# Reading a minibinder's interface with a lipocalin-like protein

The starting design was an 88-residue minibinder with three helices, modelled against the strands of a lipocalin-like domain-containing protein from Bacteroidia.

Target sequence: MNISGNWTYNEDFEYGNSVGEVELIQTGDEVSGIFSFTEEVKNNYSIQVTEKVKGTLADGKLLLESVEVKALQNGREISYLPNTFETHRITETQIIGSTYDSEDVCGVFVLERKV

Starting design: DLAGKVTEARREFVRRLGAAIEAVVAEAKAAGEDPDVFKKPEGKEVLLRAGLKLFLEIVLSLIGLKPDPNNPDLVSVAKLREYVERNQ

Structure prediction before any mutation:
Amino acid sequence: MNISGNWTYNEDFEYGNSVGEVELIQTGDEVSGIFSFTEEVKNNYSIQVTEKVKGTLADGKLLLESVEVKALQNGREISYLPNTFETHRITETQIIGSTYDSEDVCGVFVLERKV
Amino acid sequence: DLAGKVTEARREFVRRLGAAIEAVVAEAKAAGEDPDVFKKPEGKEVLLRAGLKLFLEIVLSLIGLKPDPNNPDLVSVAKLREYVERNQ
């Protein structure tokens, strides 16, 4: 199975949600990609986030770690903790997993392959 | 300590969520149904919402507290950490 391609991104968490897109590039067992999403904090503000990731897909498991993150709020760069993306299910059209950062903030994410 | 318990809770959350996803898929397969249960809107909604409740339950269980379903302040990891600190 090759996970290269363009995917939609959805993540849900207590204070809001994130929606965006992901491009993944798989070469052998190595995977790289760019997550580009808007994080909406309920009735407050939004953050535009771009995370460049690298990791591996082996034995049906994908683990992606952020190697670069940029976050903008109202056009101004702000600090944003990089995420780790650990998968629980991979199909040709859907990827499901957990997110967490260095402060152990956790979320659930779903990727769906764009048609 | 508290930080250690939260890290343990994150690891348990990841493990339990993964196991729950696999169990739902296995049950669908055993019933002769479509194993892509999470492509349906209802399945995705449950998955996304249930993950947050699972994490809360695990964190509070590890520190010996029970969630109060009527307490709206227990809705995030940051607020969970504050609640735990106040009750230690």
């Amino acid at each position: 199975m090759n996970i290269s391609g363009n995917w939609t991104y959805n993540e849900d968490f207590e204070y809001g949600n994130s929606v965006g897109e992901v491009e993944l590039i798989q070469t052998g067992d190595e995977v790289s990609g760019i997550f580009s999403f808007t994080e909406e904090v309920k009735n407050n503000y939004s953050i535009q986030v771009t995370e460049k990731v690298k990791g591996t897909l082996a034995d049906g498991k994908l683990l992606l770690e952020s190697v670069e993150v940029k976050a903008l709020q109202n056009g101004r760069e702000i600090s944003y903790l990089p995420n780790t993306f650990e998968t629980h299910r991979i199909t040709e059209t859907q990827i499901i997993g957990s997110t967490y950062d260095s402060e152990d903030v956790c979320g659930v994410f779903v990727l769906e392959r764009k048609v | 300590d508290l930080a250690g318990k939260v890290t343990e809770a994150r690891r348990e959350f990841v493990r339990r969520l993964g196991a729950a996803i696999e169990a739902v898929v296995a049950e669908a397969k055993a019933a002769g149904e479509d194993p892509d249960v999470f492509k349906k809107p209802e399945g995705k909604e449950v998955l996304l919402r249930a993950g947050l409740k699972l994490f809360l339950e695990i964190v509070l269980s590890l520190i010996g507290l029970k969630p109060d379903p009527n307490n709206p302040d227990l809705v995030s990891v940051a607020k969970l950490r504050e609640y735990v600190e106040r009750n230690q």

On the binder's first helix, R10 formed a salt bridge with target D104, while F13, V14, L17, I21 and V25 lay across target C106, Y100, V108, H88 and R89. The following loop met target R89, T93, Q94 and I96. The second helix covered a patch including target D12, F13, V108 and V110, and the third touched target V105.

Nothing was measured in a laboratory: every structure was predicted, and every outcome was judged from the computed interface.

## Step 1. L52->H

The L52->H variant was predicted to bind far more strongly than the starting design. On the second helix, leucine had only rested against target F13. Histidine contacted target F13 and E14 and hydrogen-bonded to their backbone, suggesting that this site rewards a polar partner. Binder K39 also gained a hydrogen bond to target T91. The variant became the best design so far.

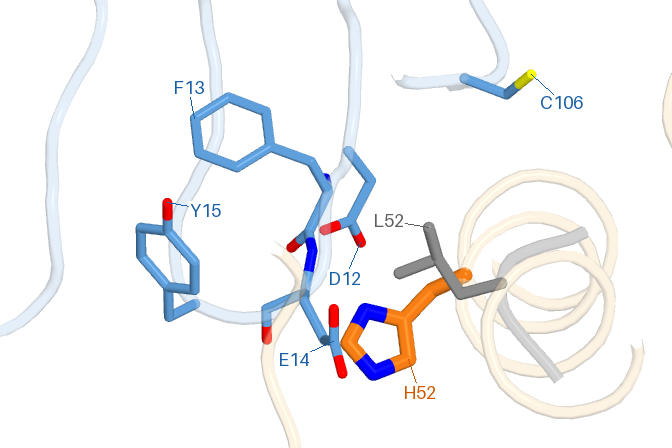
L52->H, with the old side chain gray, the new one orange, and target D12, F13, E14, Y15 and C106 blue. Only one of the repeated predictions is pictured each time, with dashes for its possible hydrogen bonds; the discussion ignores those that don't recur across predictions.

## Step 2. G18->I + V75->D

As a result of G18->I + V75->D, predicted affinity decreased. On the first helix, isoleucine leaned on target H88, which glycine had only grazed, but binder F13, V14 and I21 each lost a contact. The loop aspartate brought negative charge near target E14. Either crowding or repulsion could have contributed, and neither mutation was kept.

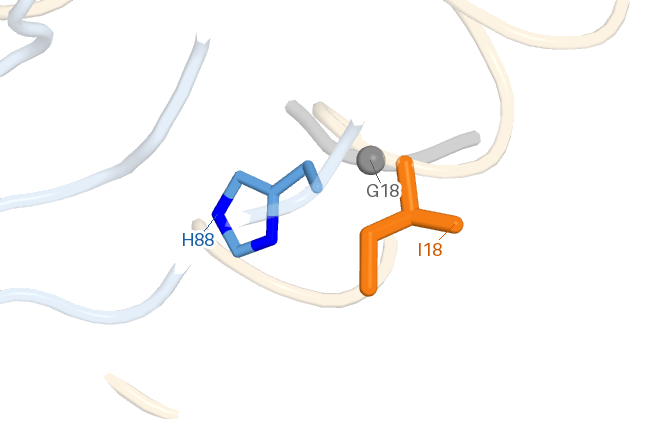
G18->I beside target H88.

## Step 3. F38->M

Swapped into the best design so far, F38->M greatly impaired predicted binding and was dropped. This loop phenylalanine had lain against target I96, its backbone hydrogen-bonded to target Q94. The variant could not be placed reliably, so it is only an inference that the rigid ring supported the loop better than flexible methionine.

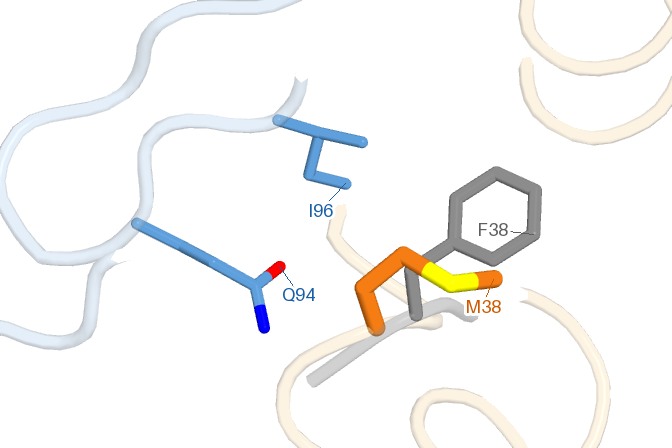
F38->M with target Q94 and I96.

## Step 4. V14->I + V75->L

With V14->I + V75->L, the design gained predicted affinity, and both mutations were carried forward. On the first helix, valine had touched target Y100, whereas isoleucine, one carbon larger, also reached target E86 and H88. Binder position 75 had no stable contact before or after. That makes I14 the likelier contributor, though it was not tested alone.

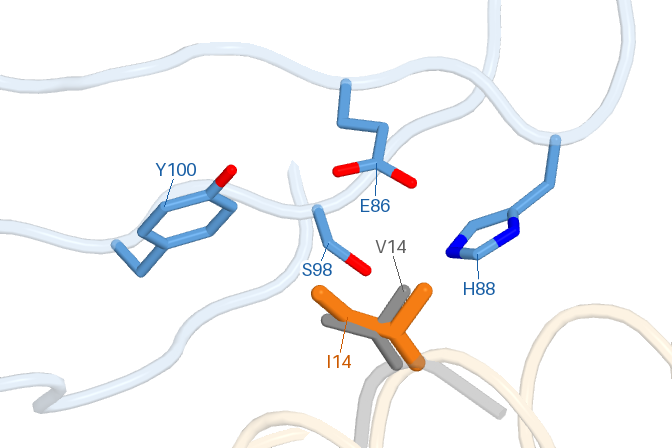
V14->I among target E86, H88, S98 and Y100.

## Step 5. D36->L + L47->M

The D36->L + L47->M variant was predicted to bind far less strongly than the best design so far and was discarded. Leucine could not supply the loop aspartate's salt bridge to target R89, and methionine replaced a branched side chain seated on target I96 and V108. With no dependable model of the complex, the cause remained unresolved.

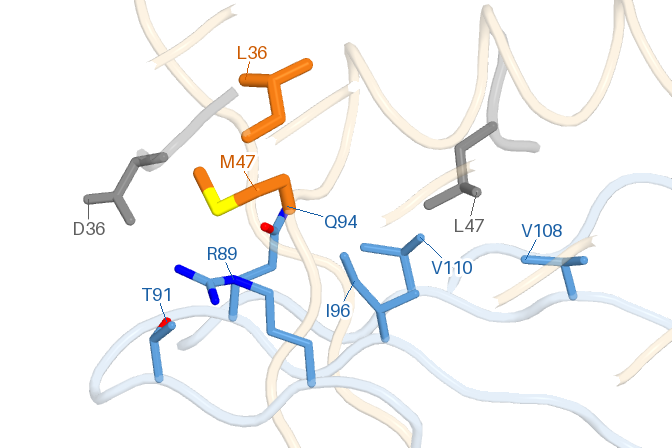
D36->L + L47->M laid onto the earlier design's pose, with target R89, T91, Q94, I96, V108 and V110.

## Step 6. I14->H

As a result of I14->H, computed affinity fell. Histidine hydrogen-bonded to target E86, H88 and S98 but gave up isoleucine's contact with target Y100. Polar groups must shed water to pair at an interface, so the new bonds may not have repaid the lost hydrophobic contact. Binder I14 stayed.

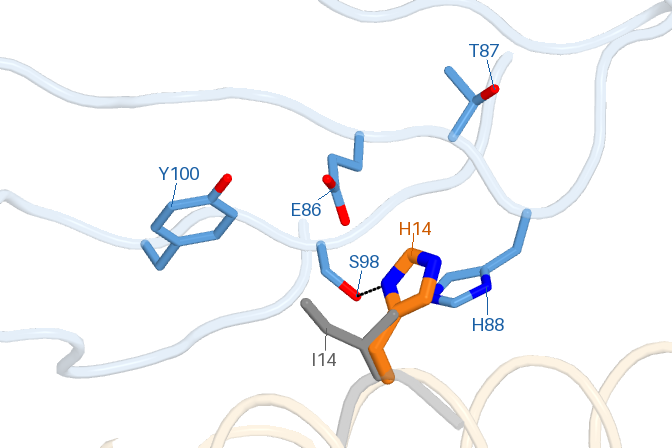
I14->H with target E86, T87, H88, S98 and Y100.

## Step 7. V25->A

Introduced into the best design so far, V25->A impaired predicted binding. This first-helix valine had pressed against target R89, which alanine scarcely reached. Arginine's long carbon chain offers a packing surface, and the shorter side chain probably covered too little of it. Valine was retained.

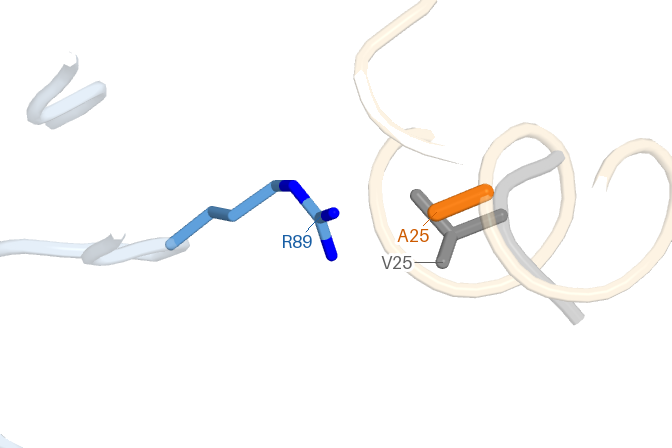
V25->A next to target R89.

## Step 8. V6->L + L48->E

Through V6->L + L48->E, predicted affinity toward the target rose, and both mutations were kept. On the first helix, valine had contacted target D104, while leucine only brushed target E103 and D104. On the second, L48 had spanned target N10, E11, D12 and V110, while glutamate kept only D12, a like charge.

These contacts do not explain the gain. The binder may have settled differently: its F13 added contacts with target S98 and V108, and its F38 with target R89, although its D36 salt bridge disappeared.

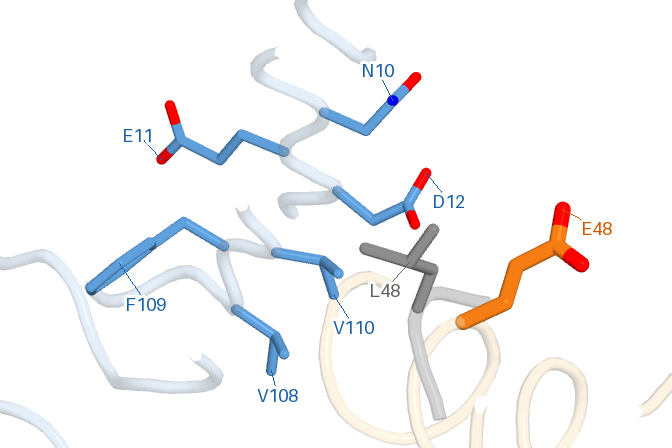
L48->E with target N10, E11, D12, V108, F109 and V110.

## Step 9. G18->A + A28->K

The G18->A + A28->K variant was computed to bind far less strongly than the best design so far and was set aside. Alanine added a methyl group against target H88, while position 28, further along the first helix, still had no lasting contact. Binder L47 lost target V108, and binder H52 lost its hydrogen bond to the backbone of target F13.

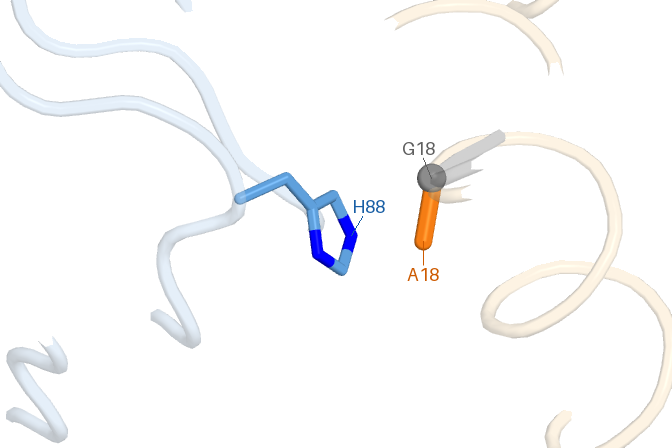
G18->A beside target H88.

## Step 10. G18->A

As a result of G18->A alone, predicted affinity dropped sharply, leaving no reliable pose. The lysine was therefore not needed for a large loss. Glycine, which stayed, may let the helix sit close to target H88. Size alone cannot be the explanation, since the step 2 variant with bulkier isoleucine lost less, albeit in a different background.

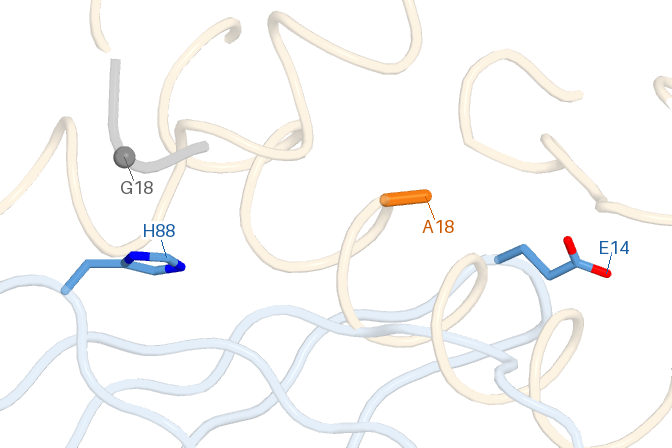
G18->A laid onto the earlier design's pose, with target E14 and H88.

## Step 11. F13->I + A78->M

Swapped into the best design so far, F13->I + A78->M severely impaired predicted binding and was rejected. Binder F13 had spread over target S98, C106, G107 and V108, whereas A78 on the third helix had no regular partner. Losing the flat ring is the likelier cause, but the mutations came together and the variant's placement was uncertain.

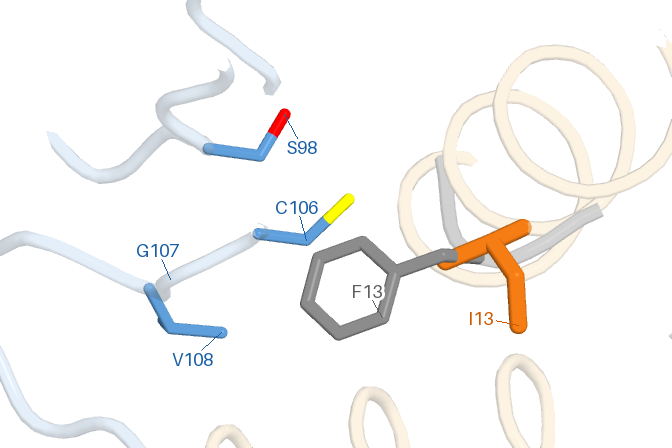
F13->I with target S98, C106, G107 and V108.

## Step 12. H52->M

With H52->M, much predicted affinity was lost. In the best design so far, histidine hydrogen-bonded to target D12 and the backbone of target F13. Methionine merely lay against target F13 and V105, and the binder's loop lost hydrogen bonds to target T93 and Q94. Both leucine and methionine thus trailed histidine, plausibly for want of its polar ring. Histidine remained.

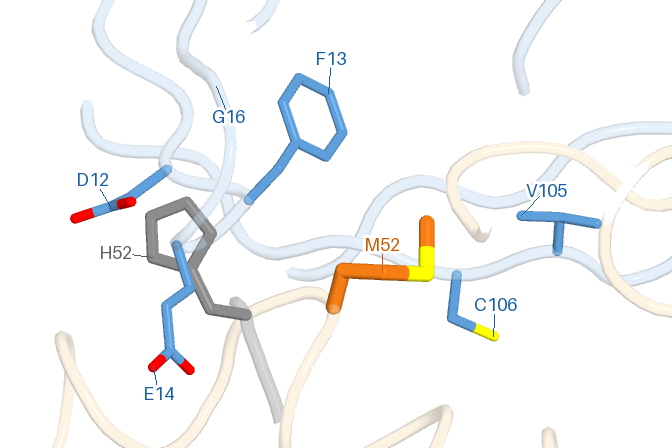
H52->M with target D12, F13, E14, G16, V105 and C106.

## Step 13. L6->R + V77->Y

The L6->R + V77->Y variant was expected to bind far less strongly than the best design so far and was not kept. Arginine might seem suited to the acidic target E103 and D104 near binder L6. Tyrosine, however, added bulk on the third helix, where V77 had touched target E14 and bonded to it through the backbone. No trustworthy pose emerged to separate these effects.

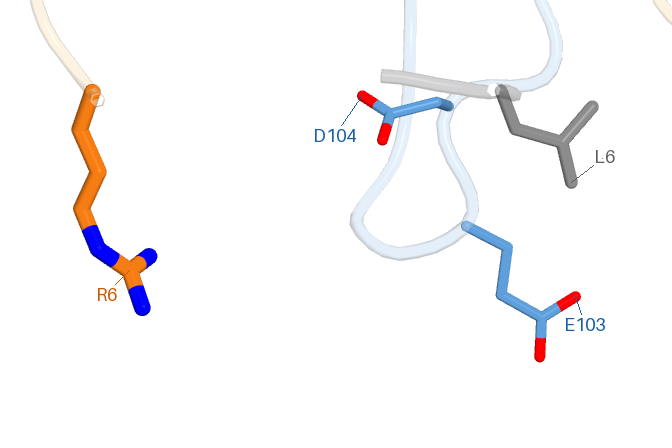
L6->R laid onto the earlier design's pose, with target E103 and D104.

## Step 14. L6->F + L47->K

As a result of L6->F + L47->K, modelled affinity decreased greatly, and both leucines stayed. Binder L6 had made only glancing contact, but L47 had sat on hydrophobic target I96 and V108. Burying a charge there would probably be costly, although the complex was too uncertain to confirm this or to clear the phenylalanine.

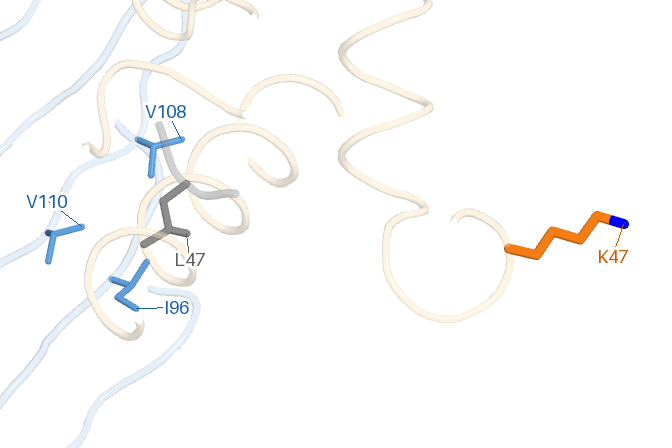
L47->K laid onto the earlier design's pose, with target I96, V108 and V110.

## Step 15. R10->A

Placed in the best design so far, R10->A strongly impaired predicted binding. The first-helix arginine had lain along target Y100 and C106 while pairing with the charge of target D104. Alanine only touched D104, and binder F55 lost its own contact with that residue. Both reach and charge probably mattered, and arginine was retained.

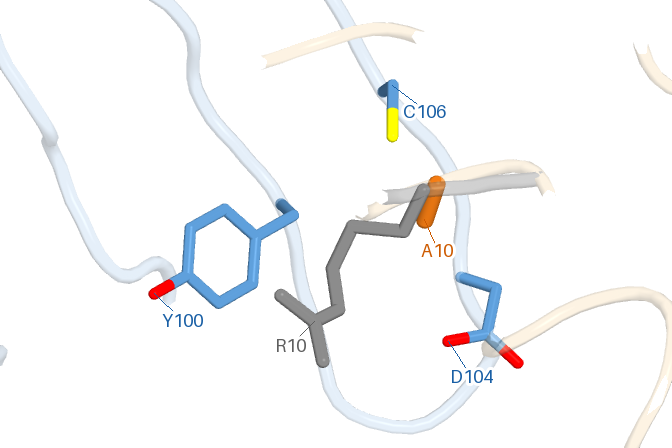
R10->A with target Y100, D104 and C106.

## Step 16. G51->N

With G51->N, a large amount of predicted affinity was lost. This second-helix glycine had made a backbone-to-backbone hydrogen bond with target E14. Asparagine only skimmed target D12, E14 and V108, and neighbouring binder H52 lost its hold on D12. The added side chain seemingly prevented a close approach, and glycine stayed.

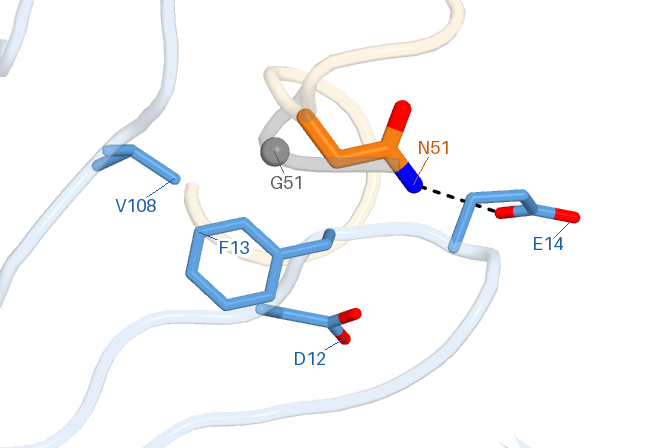
G51->N with target D12, F13, E14 and V108.

## Step 17. F13->Y + L17->V

The F13->Y + L17->V variant was predicted to bind less strongly than the best design so far and was dropped. Tyrosine kept target C106 and G107 but lost S98 and V108, while valine kept target H88 but also lost V108. Loop hydrogen bonds to target T93 and Q94 vanished too. The added hydroxyl, the shorter side chain or both may have loosened the first helix's fit.

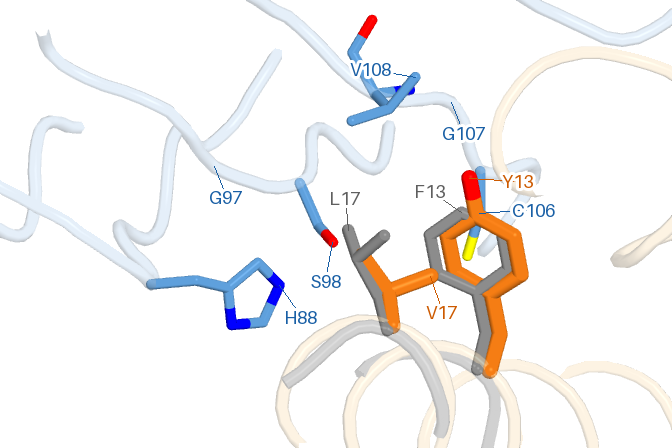
F13->Y + L17->V with target H88, G97, S98, C106, G107 and V108.

## What this target wants from a binder

The best design overall came from step 8. It carried V6->L + V14->I + L48->E + L52->H + V75->L and was predicted to bind far more strongly than the start.

Final design: DLAGKLTEARREFIRRLGAAIEAVVAEAKAAGEDPDVFKKPEGKEVLERAGHKLFLEIVLSLIGLKPDPNNPDLLSVAKLREYVERNQ

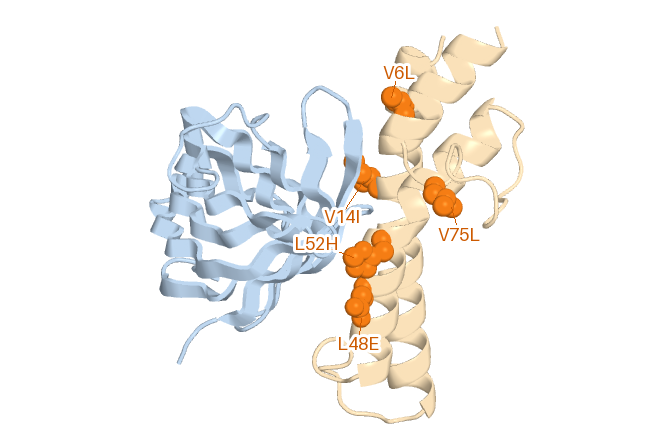
The final complex, with the target pale blue, the binder pale orange, and side chains that differ from the start as orange spheres.

On the binder's first helix, the predictions favor a long, positive R10 beside target D104, followed by a hydrophobic face: phenylalanine at 13, isoleucine at 14, and L17, I21 and V25 extending over target H88 and R89. In the loop, they favor aromatic F38 against target I96. On the second helix, they favor hydrogen-bonding H52 near target D12 and F13, flanked in the model by nonpolar L47 and F55.

Single mutations support the choices at binder positions 10, 14, 18, 25, 38, 51 and 52. The evidence at 13, 17 and 47 comes from pairs, I21 and F55 were never varied, and L6, E48 and L75 have no individually established benefit.

The predictions argue against adding side chains at binder G18 or G51, trimming R10 or V25, replacing the ring of F38, putting polar histidine at 14, or putting a nonpolar residue at 52.